# Reading a minibinder's interface with an ASCH domain

The surface this binder covers runs from an exposed strand edge, across neighbouring sheet and helix residues, to a loop carrying methionine, proline, tyrosine and arginine. It belongs to an ASCH domain-containing protein from Bacteroidaceae, and the binder is a helical minibinder of 69 residues.

Target: MEKKKVVLMLSKAFPKRMSNAGEPTNFAEKLSSGEKKHTIRANLAWWQKKAELINSGKAYLSIRQWEGMPYRSKQIEIARFDKISIQPLIIGDAESWKEDVCQVWDNESQRFKMSKLSEVAQNDGLPFDVFKEWFLPYDNSQTMAIVHFTEFKY

Starting design: MSMTEEEFVEKLLKRFSEKEDRKILKELLKAVKSPEGKEEEVSLQETANYLVVFYGLDKRIINEVLKEN

A model of the two together, with the target as the first chain:
């Protein structure tokens, strides 16, 4: 019986709302080289549960890209992970971004700790200005999930 | 407790009346119900984002359905 697949899509090109719309993200190459150490997603509780499922051996993380339009083209699997970790992230807003700060949950101390948002952006595989533009439309009142593909943690 | 992708898409089909909106939702529902789709775990927020960004579905309606979970 085949394991469950937790599907995570990485964009091939920057979306239309971005100033660099249509340009390649190069996320597949950055993932392969180790430059992209994680991705950032909403729905923290869902990702925490999926991380448990993956780390228990009942599923694996399947990282994919659409060849073309979502749901009307093939999905290509570009990586698999049998182990991931989740760190809660308070990403902040345009005011806190001016100060290059965010908050990342530290499991050892059981509290949020200040981190450099520019470092988070670099590890997410994005230039800092592009990262800020990408996340500007997100609901900053929600705690997000850093989905780590490697052993790296903040 | 949490809503499945099949349940999510079925709820969306009850809320959308435009022909093109219904067309992509029906295509998605078919994929979700397939044997391959049943073995996949997909974030509803990511599905919602793709429907809004690539197919122009009304974000407010989609968010209302997400909150019903």

All structures and outcomes here are computed predictions, with no affinity measurements behind them. Each candidate makes one mutation in the best design so far and is compared with it.

## Helix 4 against the target's loop and sheet

Problem: The binder's Phe54, in helix 4, rests on the target's Met69 and Pro70. What does F54Y do?

Solution: Predicted binding is about the same, so the starting design stays. Tyrosine keeps both contacts, and its hydroxyl seems to add nothing.

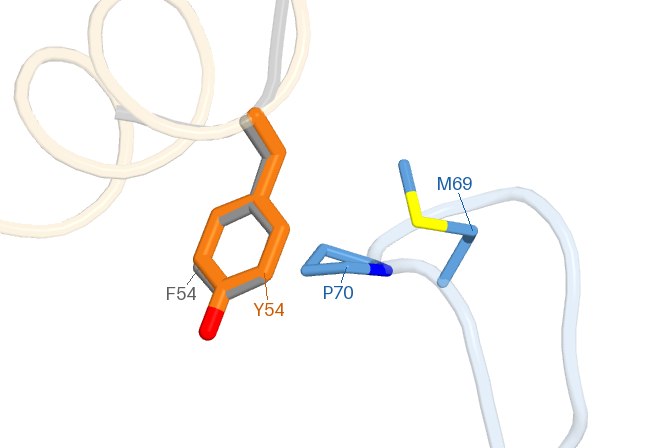
F54Y beside the target's Met69 and Pro70, with the old side chain gray, the new one orange and target residues blue. In every panel, a dashed line is a polar contact in that particular model; only those that persist from model to model count as bonds in the text.

Problem: The binder's Tyr50 lies against the target's Met9, Trp66, Pro70 and Tyr71. How does Y50I fare?

Solution: It is predicted to bind more tightly and becomes the best design so far. Isoleucine touches only Pro70 and Tyr71, while the binder's Ile24 gains contact with Tyr71. A smaller side chain may let this target loop settle better against the binder.

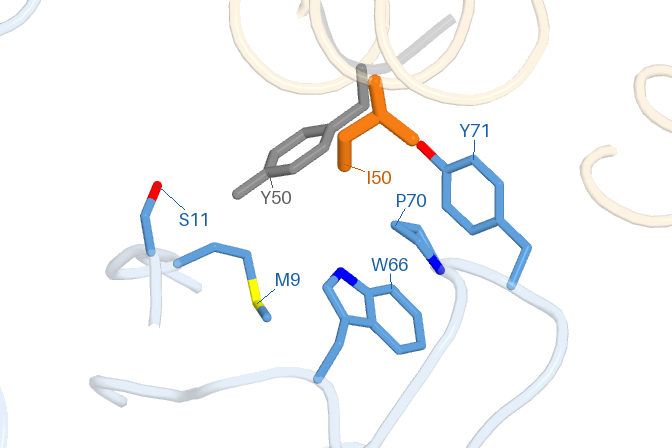
Y50I with the target's Met9, Trp66, Pro70 and Tyr71.

Problem: The binder's new Ile50 meets the target's Pro70 and Tyr71. What follows from I50F?

Solution: This candidate is predicted to bind more weakly, so isoleucine stays. Phenylalanine reaches Met9 and Trp66 again, as tyrosine did. Both rings trail isoleucine, which suggests that bulk or shape matters here more than the hydroxyl.

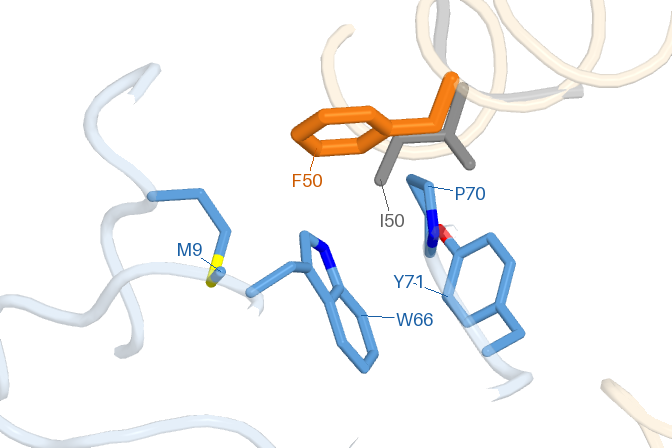
I50F among the target's Met9, Trp66, Pro70 and Tyr71.

Problem: Glu46 in the binder's helix 4 forms a salt bridge with the target's Arg41. What is the effect of E46Y?

Solution: Predicted binding hardly moves, and Glu46 is kept. Tyrosine gives up the bridge but leans on the target's Met9 and hydrogen-bonds to Trp66, apparently an even trade.

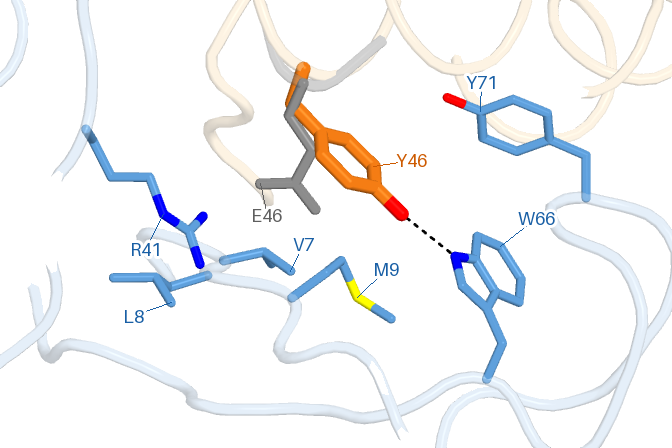
E46Y near the target's Met9, Arg41 and Trp66.

Problem: The binder's Tyr55 contacts the target's Met69, Pro70 and Arg72 and hydrogen-bonds to the Pro70 backbone. What happens with Y55D?

Solution: The candidate is predicted to bind far more weakly and is dropped. It cannot be placed on the target with confidence, so its contacts are unknown. Aspartate could in principle attract Arg72, but probably cannot replace the ring's broad surface and the hydroxyl's reach.

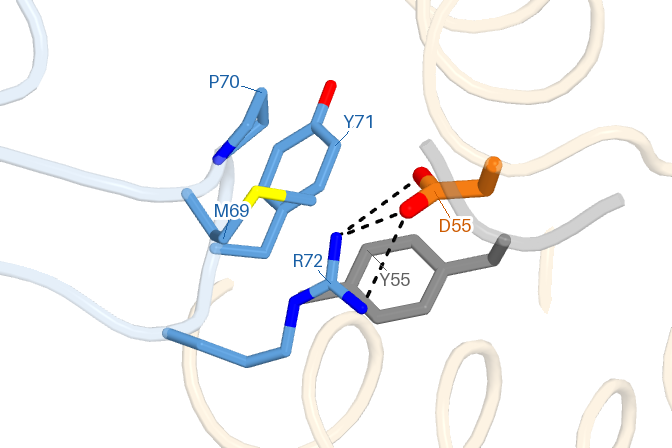
Y55D at the target loop running from Met69 to Arg72.

## The strand edge and the rim

Problem: In a binder loop, Glu41 makes backbone hydrogen bonds with the target's Lys5 and Val7, touches Val6 and Lys50, and forms a salt bridge with Lys50. What does E41V change?

Solution: Binding is predicted to be much the same, and Glu41 remains. Valine keeps the backbone bonds and the packing, adding the target's Trp46. That may offset the lost bridge, or the backbone may simply matter most.

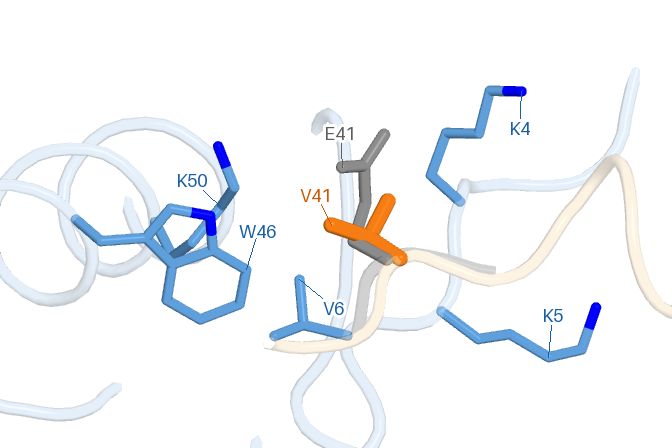
E41V beside the target's Lys5, Val6, Trp46 and Lys50.

Problem: Glu5, in the binder's helix 1, only grazes the target's Tyr71. Does E5R alter binding?

Solution: No clear difference is predicted, and the mutation is set aside. Arginine finds no lasting partner on the target, which probably explains why reversing the charge matters so little.

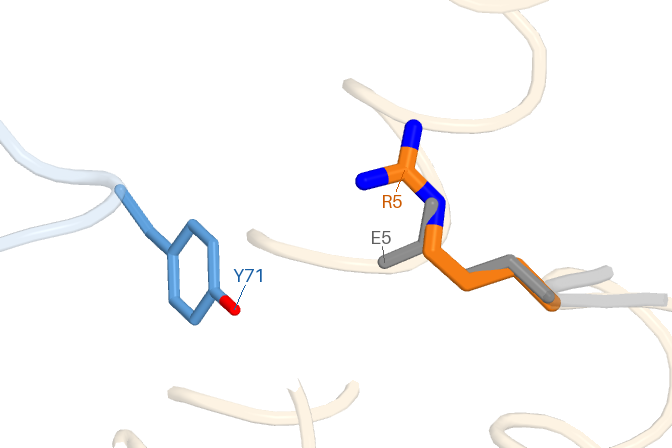
E5R with the target's Tyr71.

Problem: The binder's Glu39, in helix 3, pairs backbone to backbone with the target's Lys5. How does E39D compare?

Solution: The two are predicted to bind about equally, so Glu39 stays. Aspartate keeps the pairing, which needs no particular side chain, and its nearness to the target's like-charged Glu2 has no evident cost.

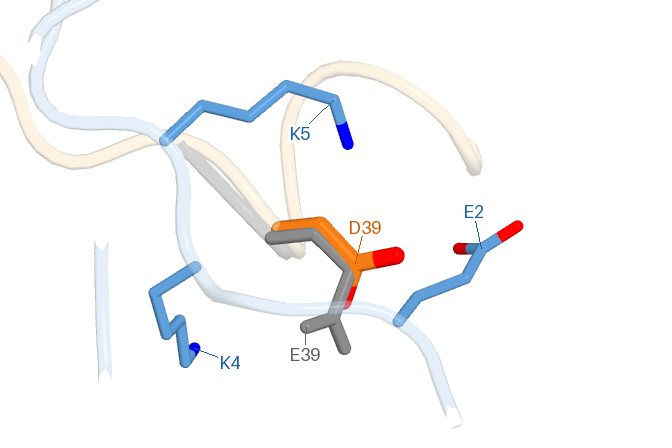
E39D near the target's Glu2, Lys4 and Lys5.

Problem: Val42, in the binder's loop, sits against the target's Val7. What comes of V42A?

Solution: The design is predicted to bind more weakly, and valine is retained. Alanine only brushes the target's Val7 and Trp46, and the binder's Glu41 loses contact with Val6. Valine's branched side chain likely helps seat the loop along the strand.

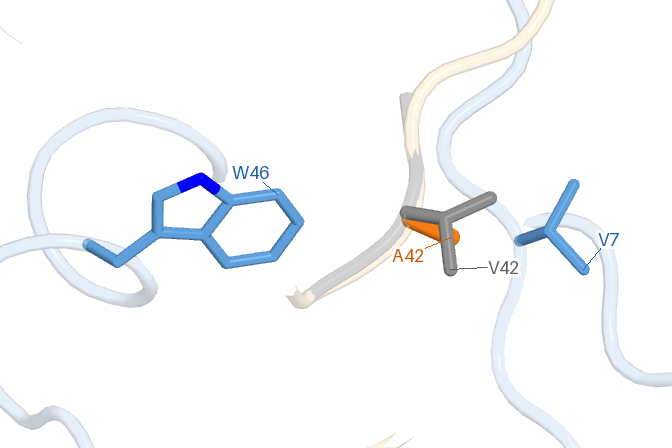
V42A with the target's Val7 and Trp46.

## Helix 4 at the target's Asn43

Problem: The binder's Gln45 touches the target's Asn43 and hydrogen-bonds to it. What does Q45E bring?

Solution: This candidate is predicted to bind more tightly and takes over as the best design so far. Glutamate still touches and hydrogen-bonds to Asn43, and also meets the target's Ala42. A charged acceptor may make a better hydrogen bond, though no new salt bridge appears.

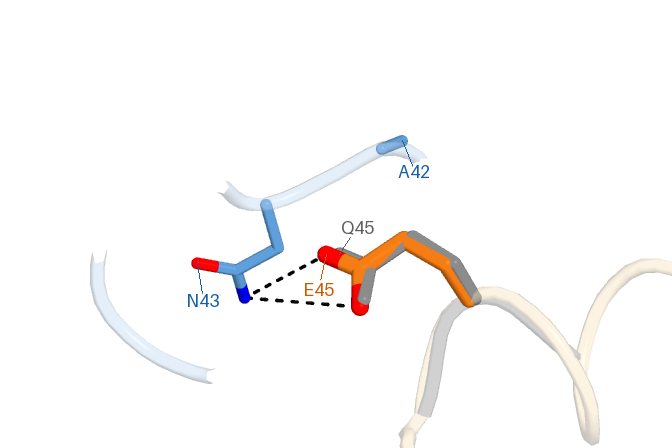
Q45E beside the target's Ala42 and Asn43.

## Helix 2 at the target's Tyr71 and Arg72

Problem: Glu27, in the binder's helix 2, forms a salt bridge with the target's Arg72. What is the result of E27D?

Solution: Predicted binding is essentially unchanged, so Glu27 is kept. Aspartate holds the bridge, and the binder's Glu46 picks up contact with the target's Met9. The long, flexible arginine can presumably reach either acid.

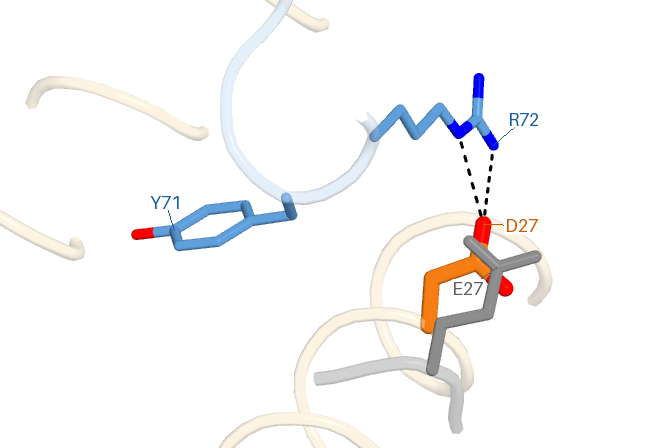
E27D with the target's Tyr71 and Arg72.

Problem: The binder's Ile24, on the same helix, rests against the target's Tyr71. How does I24E turn out?

Solution: It is predicted to bind far more weakly and is discarded. Glu24 forms a salt bridge with Arg72, but the Tyr71 contact goes, as does the bridge from the binder's Glu27. The new acid seems merely to take over its neighbour's partner while sacrificing hydrophobic packing.

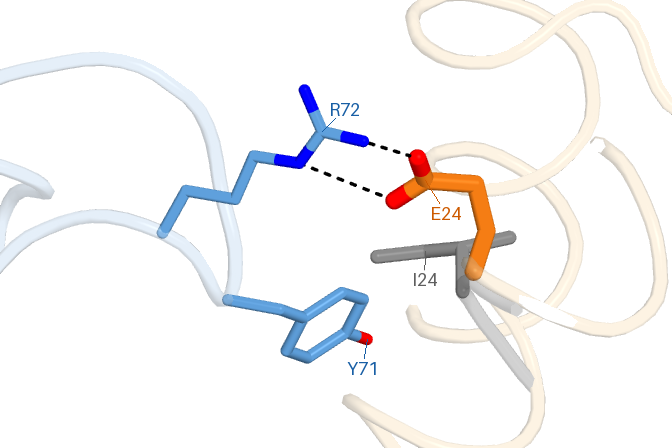
I24E facing the target's Tyr71 and Arg72.

## The binder's loop over the sheet

Problem: The binder's Glu40 lies across the target's Lys5 and Val7 and forms a salt bridge with Arg64. What does E40Y do?

Solution: The candidate is predicted to bind more weakly, so Glu40 stays. Tyrosine touches Lys5, Val7 and Arg64 and hydrogen-bonds to the arginine. A neutral hydroxyl is probably a poorer partner for that positive charge than a carboxylate.

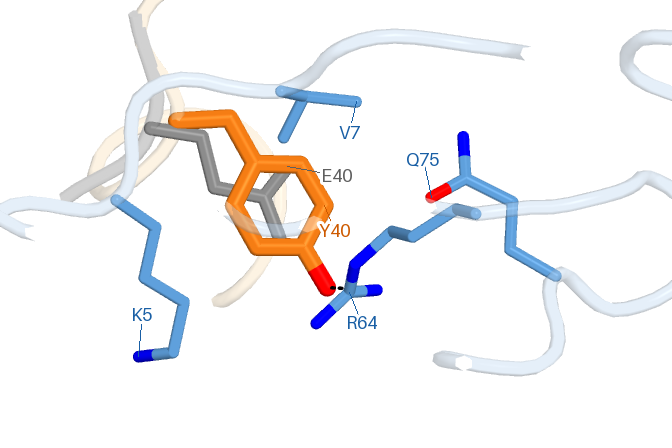
E40Y with the target's Lys5, Val7 and Arg64.

## Around the target's Met69 to Arg72 loop

Problem: Leu28, in the binder's helix 2, contacts the target's Tyr71. What follows from L28A?

Solution: The design is predicted to bind more tightly and is now the best design so far. Alanine still touches Tyr71, and the binder's Glu46 gains contact with the target's Met9. That contact also appeared with E27D to no benefit, so extra room for Tyr71 is the likelier explanation.

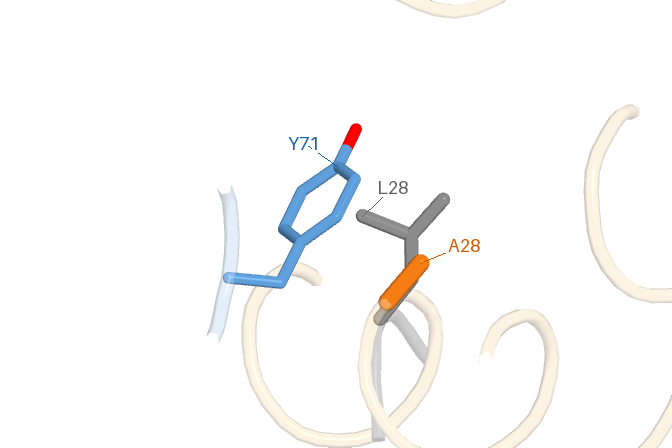
L28A beside the target's Tyr71.

Problem: The binder's Tyr55 still lies against the target's Met69, Pro70 and Arg72, hydrogen-bonded to the Pro70 backbone. What is the effect of Y55A?

Solution: This candidate is predicted to bind far more weakly, and tyrosine is kept. Alanine makes no steady contact with the target, and the interface shifts. The binder's Phe54 leaves Met69 and joins Val53 against the target's Pro15, while the binder's Ile24 meets Arg72. Together with Y55D, this suggests that Tyr55 anchors the binder on the loop.

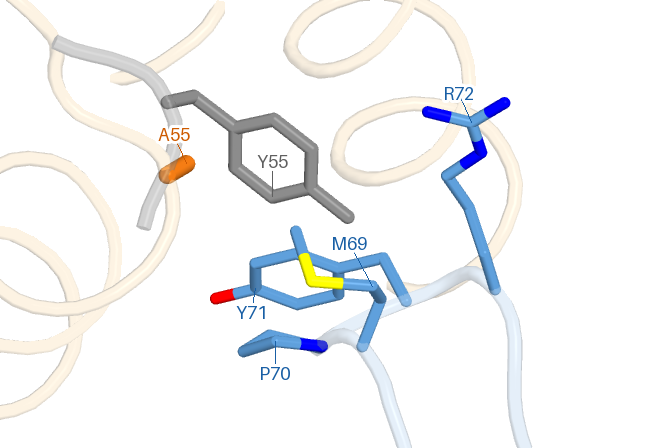
Y55A with the target's Met69, Pro70, Tyr71 and Arg72.

Problem: The binder's Glu5 has only a glancing contact with the target's Tyr71. What does E5A change?

Solution: Predicted binding stays level, and Glu5 remains. Like arginine, alanine has no stable contact with the target, so this position appears to contribute little.

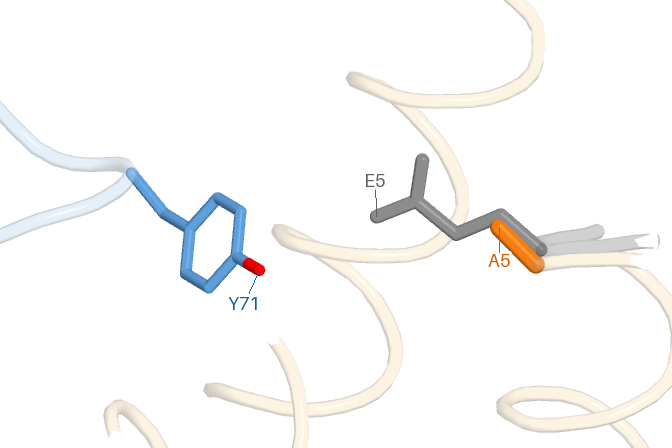
E5A with the target's Tyr71.

## The whole interface

The best design overall carries L28A/Q45E/Y50I. It is predicted to bind far more tightly than the starting design, and its interface is modelled with confidence.

Final design: MSMTEEEFVEKLLKRFSEKEDRKILKEALKAVKSPEGKEEEVSLEETANILVVFYGLDKRIINEVLKEN

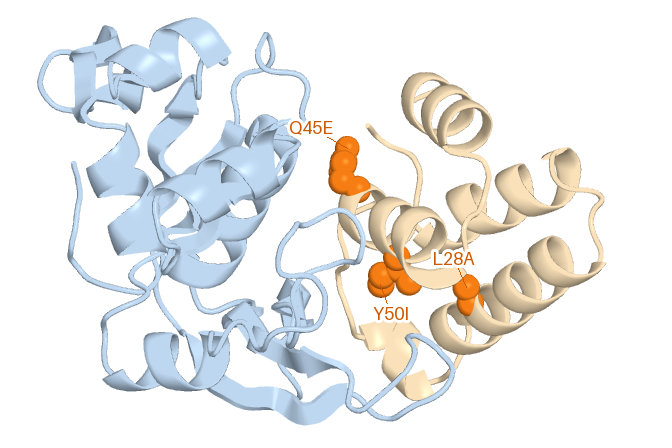
The final complex, with the target pale blue, the binder pale orange and the side chains that differ from the start as orange spheres.

## What this target wants from a binder

At the target's Met69 to Arg72 loop, the predictions favor tyrosine at binder position 55, with a ring alongside at 54. Around the target's Tyr71 they favor nonpolar side chains of modest size: isoleucine at binder positions 24 and 50, and alanine at 28.

Along the strand edge, the favored designs keep the backbone pairing of binder residues 39 and 41, with valine at 42 against the target's Val7. They place glutamate at 40 for the target's Arg64 and at 45 for its Asn43, while either acid at 27 serves Arg72. Binder positions 5, 39, 41 and 46 tolerate the side chains tried.

The predictions argue against shrinking the binder's Tyr55 or Val42, putting an acid at 24 or 55, or placing a ring at 40 or 50. On this surface, a side chain that touches more of the target does not necessarily improve predicted binding.